Scientist: The target is the nucleoid-associated protein YbaB from Actinomycetes, with this sequence: MVEALGRTPEEIRQTLRKQMAEAEKRASDARELVDLIKNAKASGFDSRREVEVEVDPDGRLVKLSIDDEALEDADARDVEDAIMEAYADAGRNMRDYIHRQTTERFGDDGGTLKDYLTNLDANLGSLGR

The starting design is an 87-residue minibinder: SESSAERLLRAYAARGVFVYSFLSFLERFLDKLEAGELSAEEAFRILEEARESFKRESERLELAPPDIEMGEALLEALREVIEERAS

Modelled complex:
Amino acid sequence: MVEALGRTPEEIRQTLRKQMAEAEKRASDARELVDLIKNAKASGFDSRREVEVEVDPDGRLVKLSIDDEALEDADARDVEDAIMEAYADAGRNMRDYIHRQTTERFGDDGGTLKDYLTNLDANLGSLGR
Amino acid sequence: SESSAERLLRAYAARGVFVYSFLSFLERFLDKLEAGELSAEEAFRILEEARESFKRESERLELAPPDIEMGEALLEALREVIEERAS
């Protein structure tokens, strides 16, 4: 956001230094987020916690685990429903994790990162559906 | 293997690096100007080259409007400094 710019060399220098510090912080915070997201995983479960799904930031399924005992009285449809439920839960948890990490570093500035957050919601909001 | 989230954040980082580098250059330019190391002709030429480079990089990096406005305002303020010293 551009503020009224001072016109003396000293005022210009103060503006330059302030804006340099802000630019450096934005770059550093963004690089930290890249590092955090690079190998991020999030788990999700069905309501009975019998199925676990783990996803990456793109919503790729990277782990599926089904408790053997959950299968004793379940037909295939029950298991399929539990998998889809766990997948949806994993998507929500990944979205929530990334959102928290982003707002923690950039504040509640949805405008600056609006495209980023919108893309995140689109990619992860459809999991398990 | 780069996620779309990683790509967007890396673009944000690259924009920050560029903005820092451009402003750092302007600070060094101002230092030389105040030290009397540049003729008005040299100073105007350097500033025009900086303006063209800023325009080109702003397009390539897709800088946000506030960053573009700030860079253009600083370039104009520096032009006025040169004009004042030349008069």

Where on the target does it sit?

Colleague: It lies along a mostly helical surface. The binder's first helix runs from a patch around target Leu33, Val34 and Tyr116, past Met20 and Leu16, to Pro9. Its third helix covers target Leu5 and Ile12, and acidic binder residues pair with target Arg7, Arg13, Arg17 and Arg26. All structures and outcomes here are computed rather than measured, with each effect judged by comparing how predicted interfaces score.

Scientist: The first step changes binder Ser3 to Phe. This loop serine only grazes target Ile37 and Asp58. What happens?

Colleague: The substitution is predicted to be tolerated, without a gain, so Ser3 stays. The ring rests against target Asp58, Asn119, Leu120 and Asn123. The backbone of binder Ala5 gains a hydrogen bond to target Asp58, and binder Glu6 shifts from target Lys38 to Val34. Such polar surroundings may offer a phenyl ring little reward.

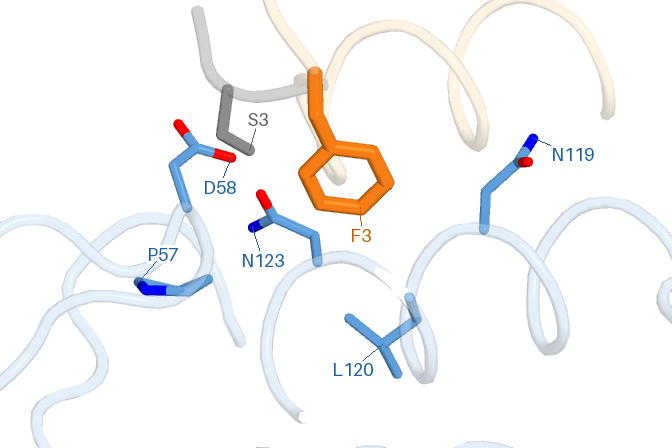
Binder Ser3 to Phe, with the old binder overlaid on the new pose, the old side chain gray, the new one orange, and target Pro57, Asp58, Asn119, Leu120 and Asn123 blue. Dashes in these pictures mark polar contacts in a single prediction; the text follows the consensus of the predictions, so the two can differ.

Scientist: Binder Glu80, in the third helix, forms a salt bridge with target Arg7. What about Glu80 to Gln?

Colleague: Predicted binding is about the same, and Glu80 remains. The neutral amide hardly reaches Arg7, while contacts from binder Glu6 to target Lys38 and binder Tyr12 to target Leu113 lapse. The salt bridge seems to contribute little.

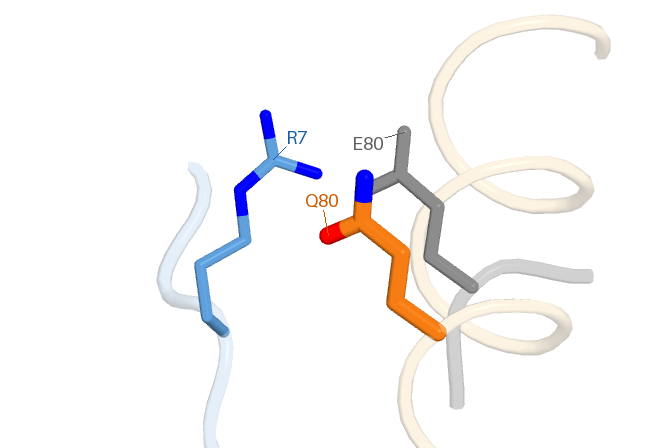
Binder Glu80 to Gln, beside target Arg7.

Scientist: Back at binder Ser3, on the fringe of target Ile37 and Asp58, how does Ser3 to Tyr fare?

Colleague: It is computed to be neutral and is not kept. Tyrosine finds no lasting partner, and binder Glu6 again trades target Lys38 for Val34. Neither aromatic ring helps, which suggests a peripheral position.

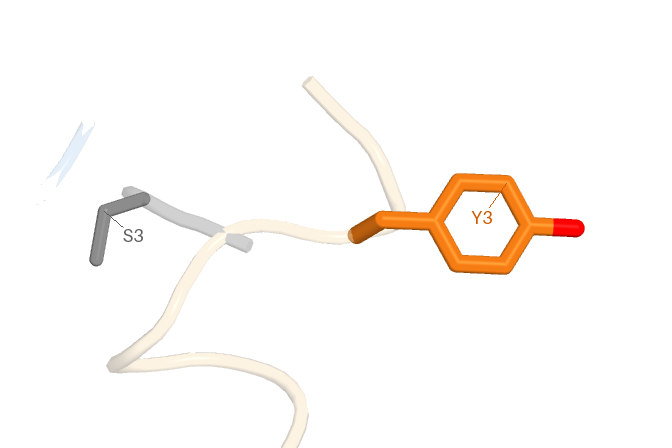
Binder Ser3 to Tyr, with the old binder overlaid on the new pose.

Scientist: In the third helix, binder Leu74 lies against target Leu5, Thr15 and Leu16. What does Leu74 to Tyr do?

Colleague: The two are level by the score, so leucine stays. Tyrosine keeps those neighbors, adds target Ile12 and Gln19, and hydrogen bonds to Thr15 and to the backbone of Thr15 and Leu16. Binder Val81 loses target Pro9, however, so accommodating the ring may cost what it gains.

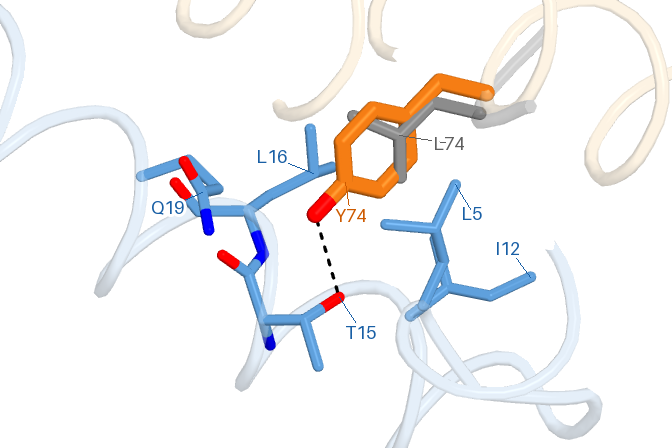
Binder Leu74 to Tyr, among target Leu5, Ile12, Thr15, Leu16 and Gln19.

Scientist: Binder Glu27, in the first helix, leans on target Arg17 and pairs with its charge. And Glu27 to Tyr?

Colleague: That is expected to be an equally strong binder, and Glu27 is retained. The ring contacts target Arg13, Leu16 and Arg17, with a hydrogen bond to Arg17. These may compensate for the lost salt bridge.

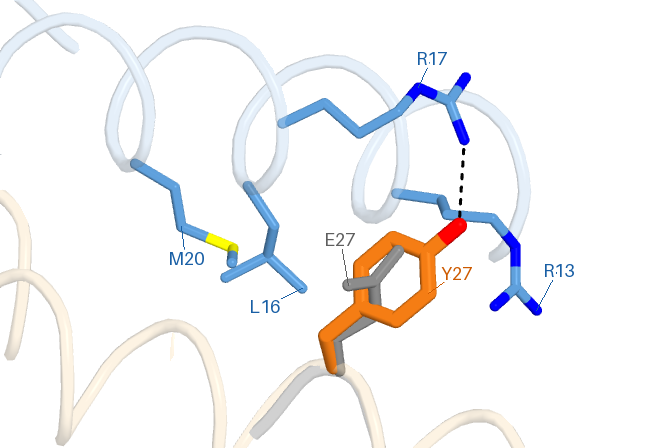
Binder Glu27 to Tyr, with target Arg13, Leu16, Arg17 and Met20.

Scientist: What about binder Ala77 to Val, where the third helix meets target Leu5 and Ile12?

Colleague: Predicted binding hardly moves, leaving the starting design as the best design so far. Valine has the same partners, and binder Ala73 now reaches target Leu5, but binder Leu78 and Val81 lose target Ile12 and Pro9, respectively. The extra bulk appears merely to redistribute the packing.

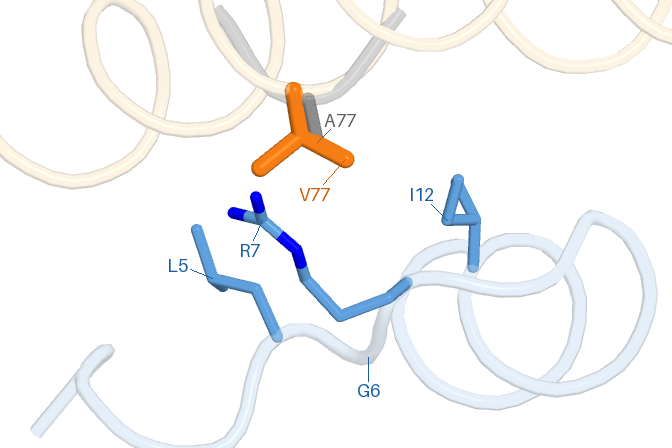
Binder Ala77 to Val, near target Leu5, Gly6, Arg7 and Ile12.

Scientist: Binder Leu9, early in the first helix, sits against target Leu33, Val34 and Tyr116. How does Leu9 to Phe compare?

Colleague: It is predicted to be advantageous and becomes the best design so far. In this model, the ring contacts target Leu33, Ile37 and Thr102. A larger hydrophobic side chain probably fills the space between the target's helices more completely, shielding more nonpolar surface from water.

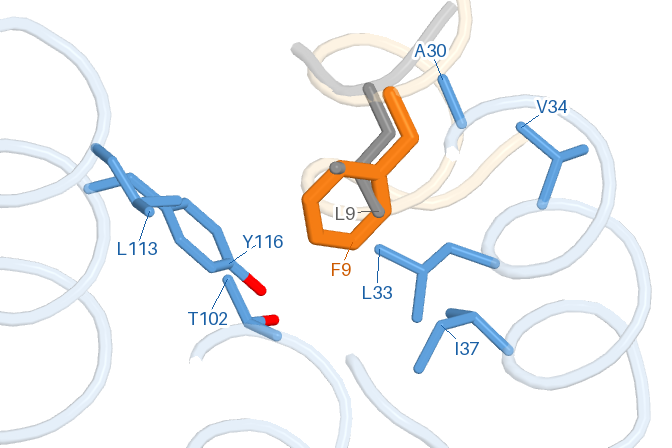
Binder Leu9 to Phe, among target Leu33, Val34, Ile37, Thr102 and Tyr116.

Scientist: With Phe9 in place, binder Ala5, a helical turn away, touches target Ile37 and Tyr116. What comes of Ala5 to Leu?

Colleague: The step is computed to be neutral, so Ala5 stays. Leucine holds both partners and extends to target Ile98 and Asn119. The contacts don't explain why this brings no benefit.

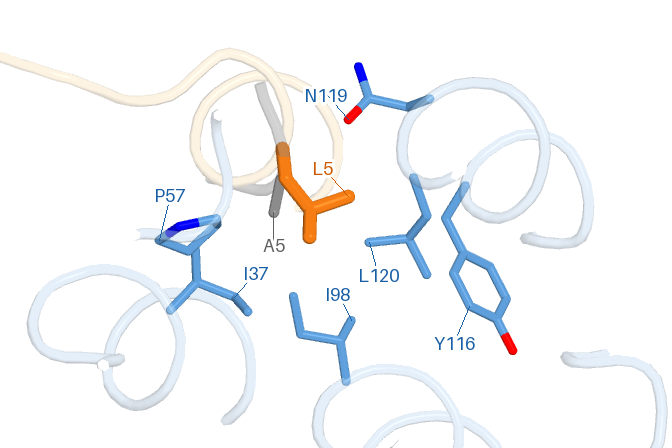
Binder Ala5 to Leu, with target Ile37, Ile98, Tyr116 and Asn119.

Scientist: And binder Glu80 to Trp, replacing the acid paired with target Arg7?

Colleague: It is predicted to be tolerated, though it isn't carried forward. Tryptophan makes only glancing contact with Arg7. As with glutamine, the salt bridge looks dispensable, perhaps because water competes for these charges.

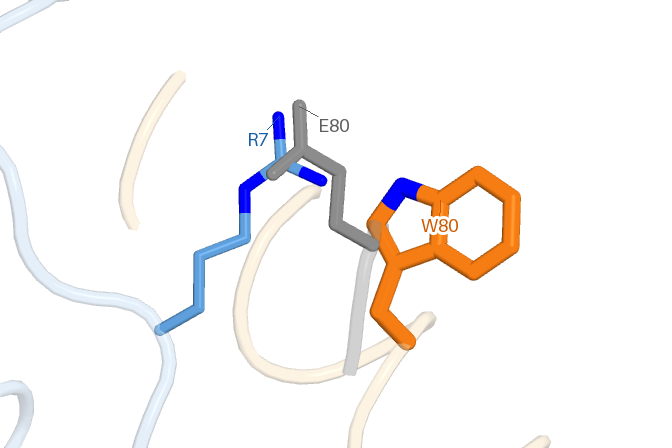
Binder Glu80 to Trp, beside target Arg7.

Scientist: Binder Tyr12, in the first helix, now rests on target Phe106 and Thr112. What is the effect of Tyr12 to Val?

Colleague: Predicted binding is essentially unchanged, and valine is not adopted. It touches target Ala30 and Phe106, while binder Glu27 settles against target Arg17. The aromatic ring is apparently not essential here.

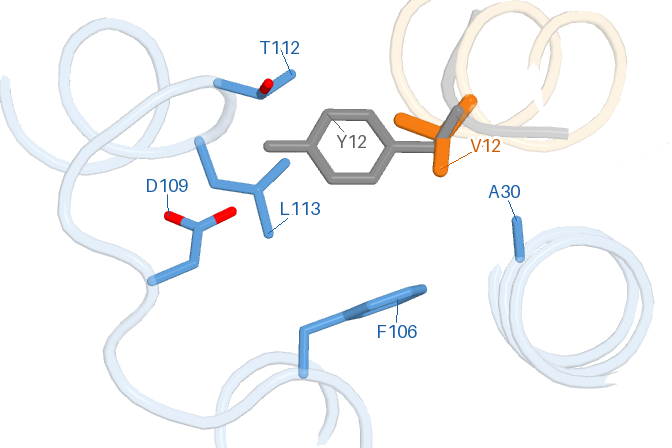
Binder Tyr12 to Val, near target Ala30, Phe106, Thr112 and Leu113.

Scientist: Midway along that helix, binder Tyr20 covers target Met20 and Glu24. How about Tyr20 to Trp?

Colleague: Neither is superior by the score, so tyrosine stays. Tryptophan covers the same residues, suggesting that either ring supplies enough surface.

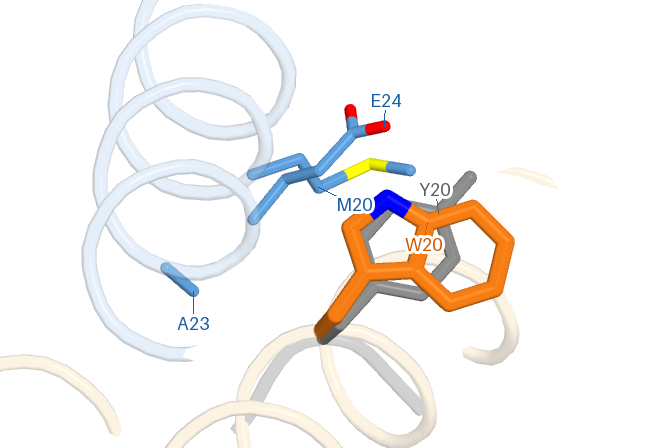
Binder Tyr20 to Trp, with target Met20, Ala23 and Glu24.

Scientist: Returning to binder Tyr12, against target Phe106 and Thr112, what does Tyr12 to Glu do?

Colleague: This substitution is computed to be favorable, and Glu12 joins Phe9 in the best design so far. Glutamate lies against target Ala30, Phe106 and Leu113 and hydrogen bonds to Thr112. Binder Ala13 also reaches target Ala30. Since valine gives no gain, a smaller size alone seems insufficient. Glutamate probably fits because its methylene groups meet nonpolar neighbors while its tip accepts a hydrogen bond.

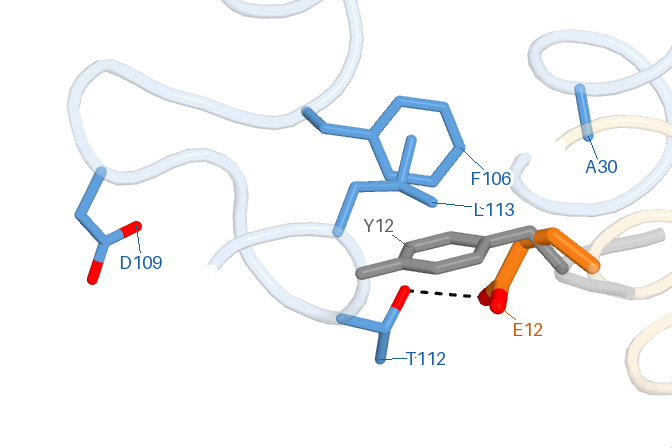
Binder Tyr12 to Glu, near target Ala30, Phe106, Thr112 and Leu113.

Scientist: In that design, binder Phe9 contacts target Leu33, Val34, Ile37, Leu113 and Tyr116. What follows from Phe9 to Val?

Colleague: The variant is expected to be a weaker binder, so Phe9 stays. Valine touches target Ala30, Leu33, Val34 and Leu113 but misses Ile37 and Tyr116. Binder Ser4 loses its backbone hydrogen bond to target Asp58, and binder Glu6 loses target Ile37. With leucine also behind phenylalanine, this pocket seems to prefer a large hydrophobic group.

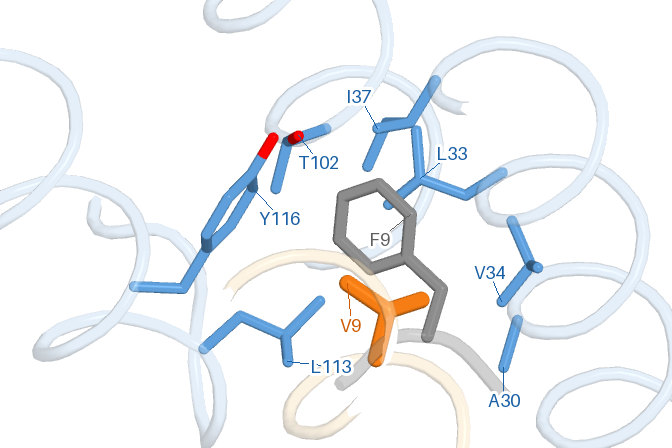
Binder Phe9 to Val, among target Ala30, Leu33, Val34, Ile37, Leu113 and Tyr116.

Scientist: Binder Ala73, in the third helix, just brushes target Leu5. What about Ala73 to Lys?

Colleague: There is no real change in predicted binding, and alanine remains. Lysine only skims target Val2 and Leu5, so its charge probably stays in water.

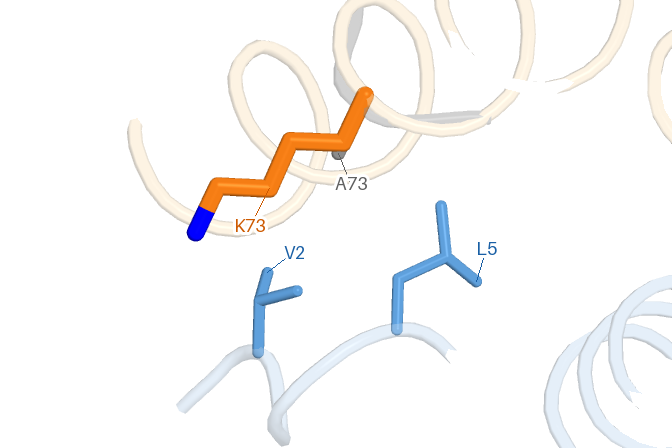
Binder Ala73 to Lys, near target Val2 and Leu5.

Scientist: Further along, binder Val81 meets target Pro9. How does Val81 to Leu turn out?

Colleague: It ties with the best design so far by the score, and valine is kept. Leucine also meets Pro9, and its extra carbon seems to find nothing more to bury.

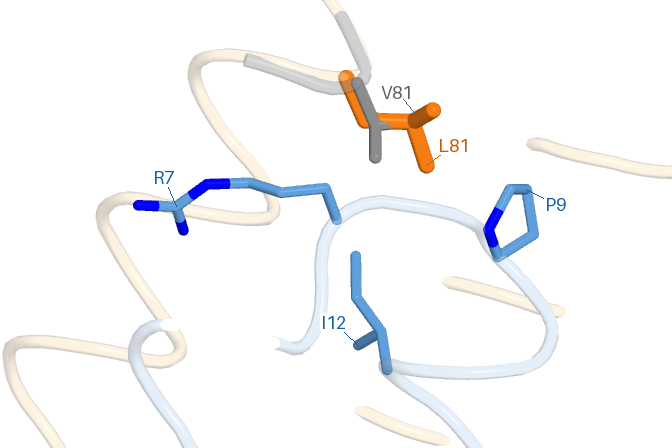
Binder Val81 to Leu, with target Arg7, Pro9 and Ile12.

Scientist: Binder Asp31, late in the first helix, makes a salt bridge to target Arg13. And Asp31 to Tyr?

Colleague: The change is predicted to be tolerated but is not retained. Tyrosine has no consistent contact with the target. Binder Glu34 also pairs with Arg13, which may cushion the loss.

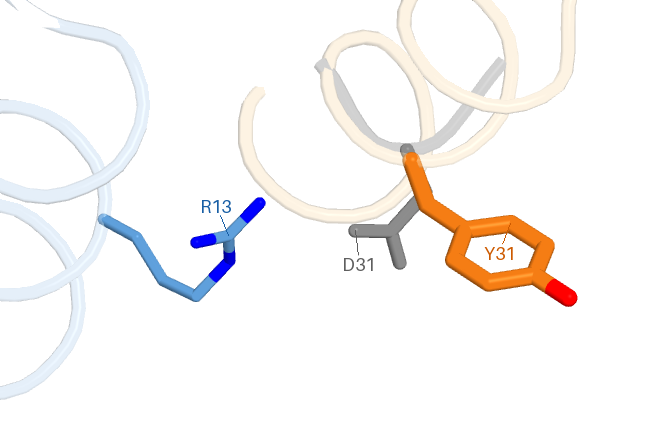
Binder Asp31 to Tyr, beside target Arg13.

Scientist: What of binder Ala73 to Phe, starting again from that faint contact with target Leu5?

Colleague: A binder of similar strength is expected, so Ala73 stays. The ring does settle onto target Leu5 and Arg7, but both lie in a loop that may be too mobile or exposed to reward the contact.

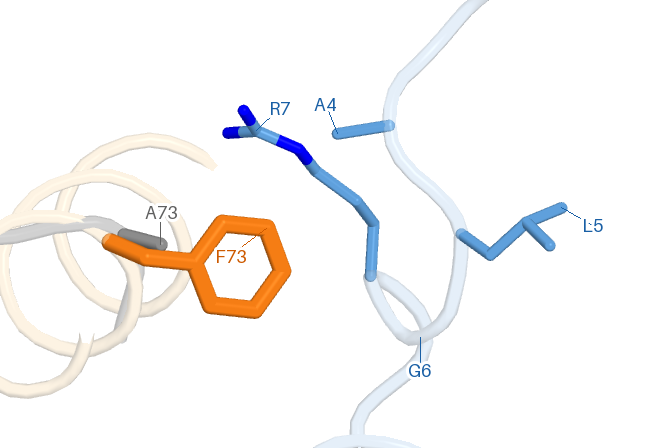
Binder Ala73 to Phe, along target Ala4, Leu5, Gly6 and Arg7.

Scientist: Binder Glu27 still lies against target Arg17 in a salt bridge. What happens with Glu27 to Asp?

Colleague: It is computed to be neutral, and glutamate remains. The shorter acid keeps both interactions with Arg17 and adds a salt bridge to target Arg13. That arginine already has acidic partners, so another may add little.

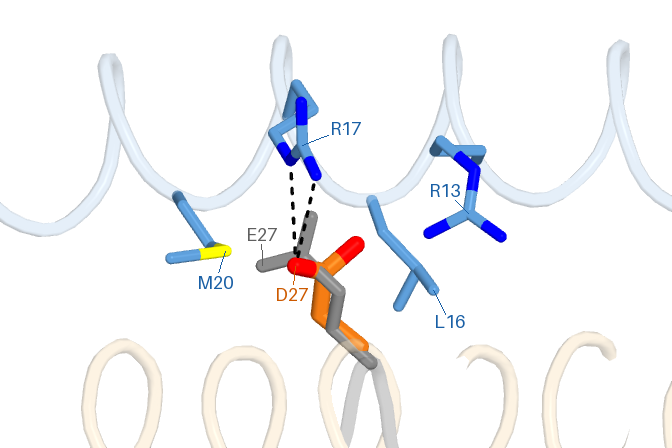
Binder Glu27 to Asp, with target Arg13, Leu16, Arg17 and Met20.

Scientist: And binder Tyr20 to Met, where the ring lies over target Met20 and Glu24?

Colleague: That substitution is predicted to be damaging, so Tyr20 stays. The new side chain keeps target Glu24 but loses target Met20. Elsewhere, binder Ala5, Phe9 and Ala77 gain target Ile37, Thr102 and Leu5, respectively. Binder Glu6 and Ala13 lose target Ile37 and Ala30, and binder Glu12 loses its hydrogen bond to target Thr112. Since tryptophan is tolerated, a broad ring here may help seat the whole helix.

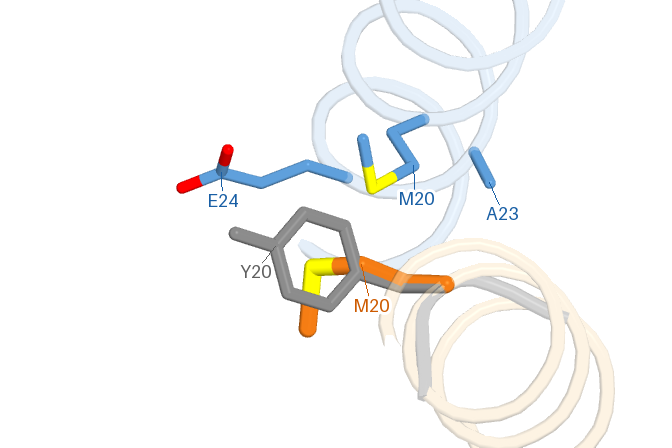
Binder Tyr20 to Met, with target Met20, Ala23 and Glu24.

Scientist: Which design ranks highest overall?

Colleague: The one carrying Leu9 to Phe and Tyr12 to Glu. It is far superior to the starting design by the score, and its interface is predicted with confidence. Its sequence is: SESSAERLFRAEAARGVFVYSFLSFLERFLDKLEAGELSAEEAFRILEEARESFKRESERLELAPPDIEMGEALLEALREVIEERAS

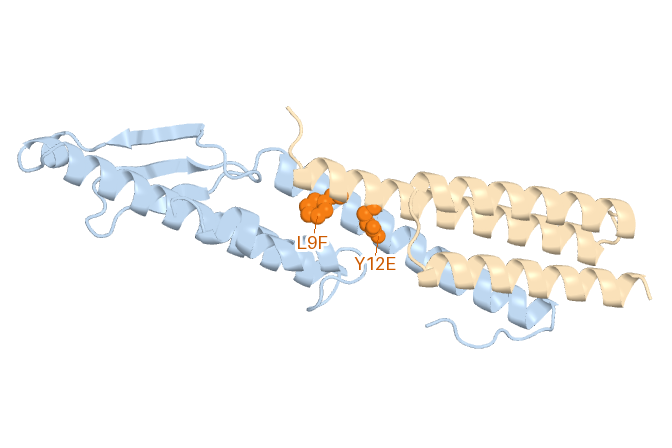
The whole final complex, with the target pale blue, the binder pale orange, and the substituted binder side chains Phe9 and Glu12 as orange spheres.

Scientist: So what does this target want from a binder?

Colleague: The predictions favor a large hydrophobic ring at binder position 9, facing target Leu33, Val34, Ile37, Leu113 and Tyr116. At position 12 they favor glutamate, which can lie against target Phe106 while hydrogen bonding to Thr112. At position 20 they favor an aromatic residue, tyrosine or tryptophan, over target Met20 and Glu24.

The modelled interface continues through binder Leu23, Leu26, Leu30, Leu74 and Leu78, a nonpolar strip around target Ile12 and Leu16, although only Leu74 is varied here. Binder acids at 27, 31 and 80 complement the target's arginines, but each can be replaced individually at little predicted cost.

The predictions argue against shrinking position 9 or exchanging the ring at position 20 for a flexible chain such as methionine. They also give no reason to add bulk at binder positions 3, 5, 73, 74, 77 or 81, where even new contacts leave predicted binding about the same.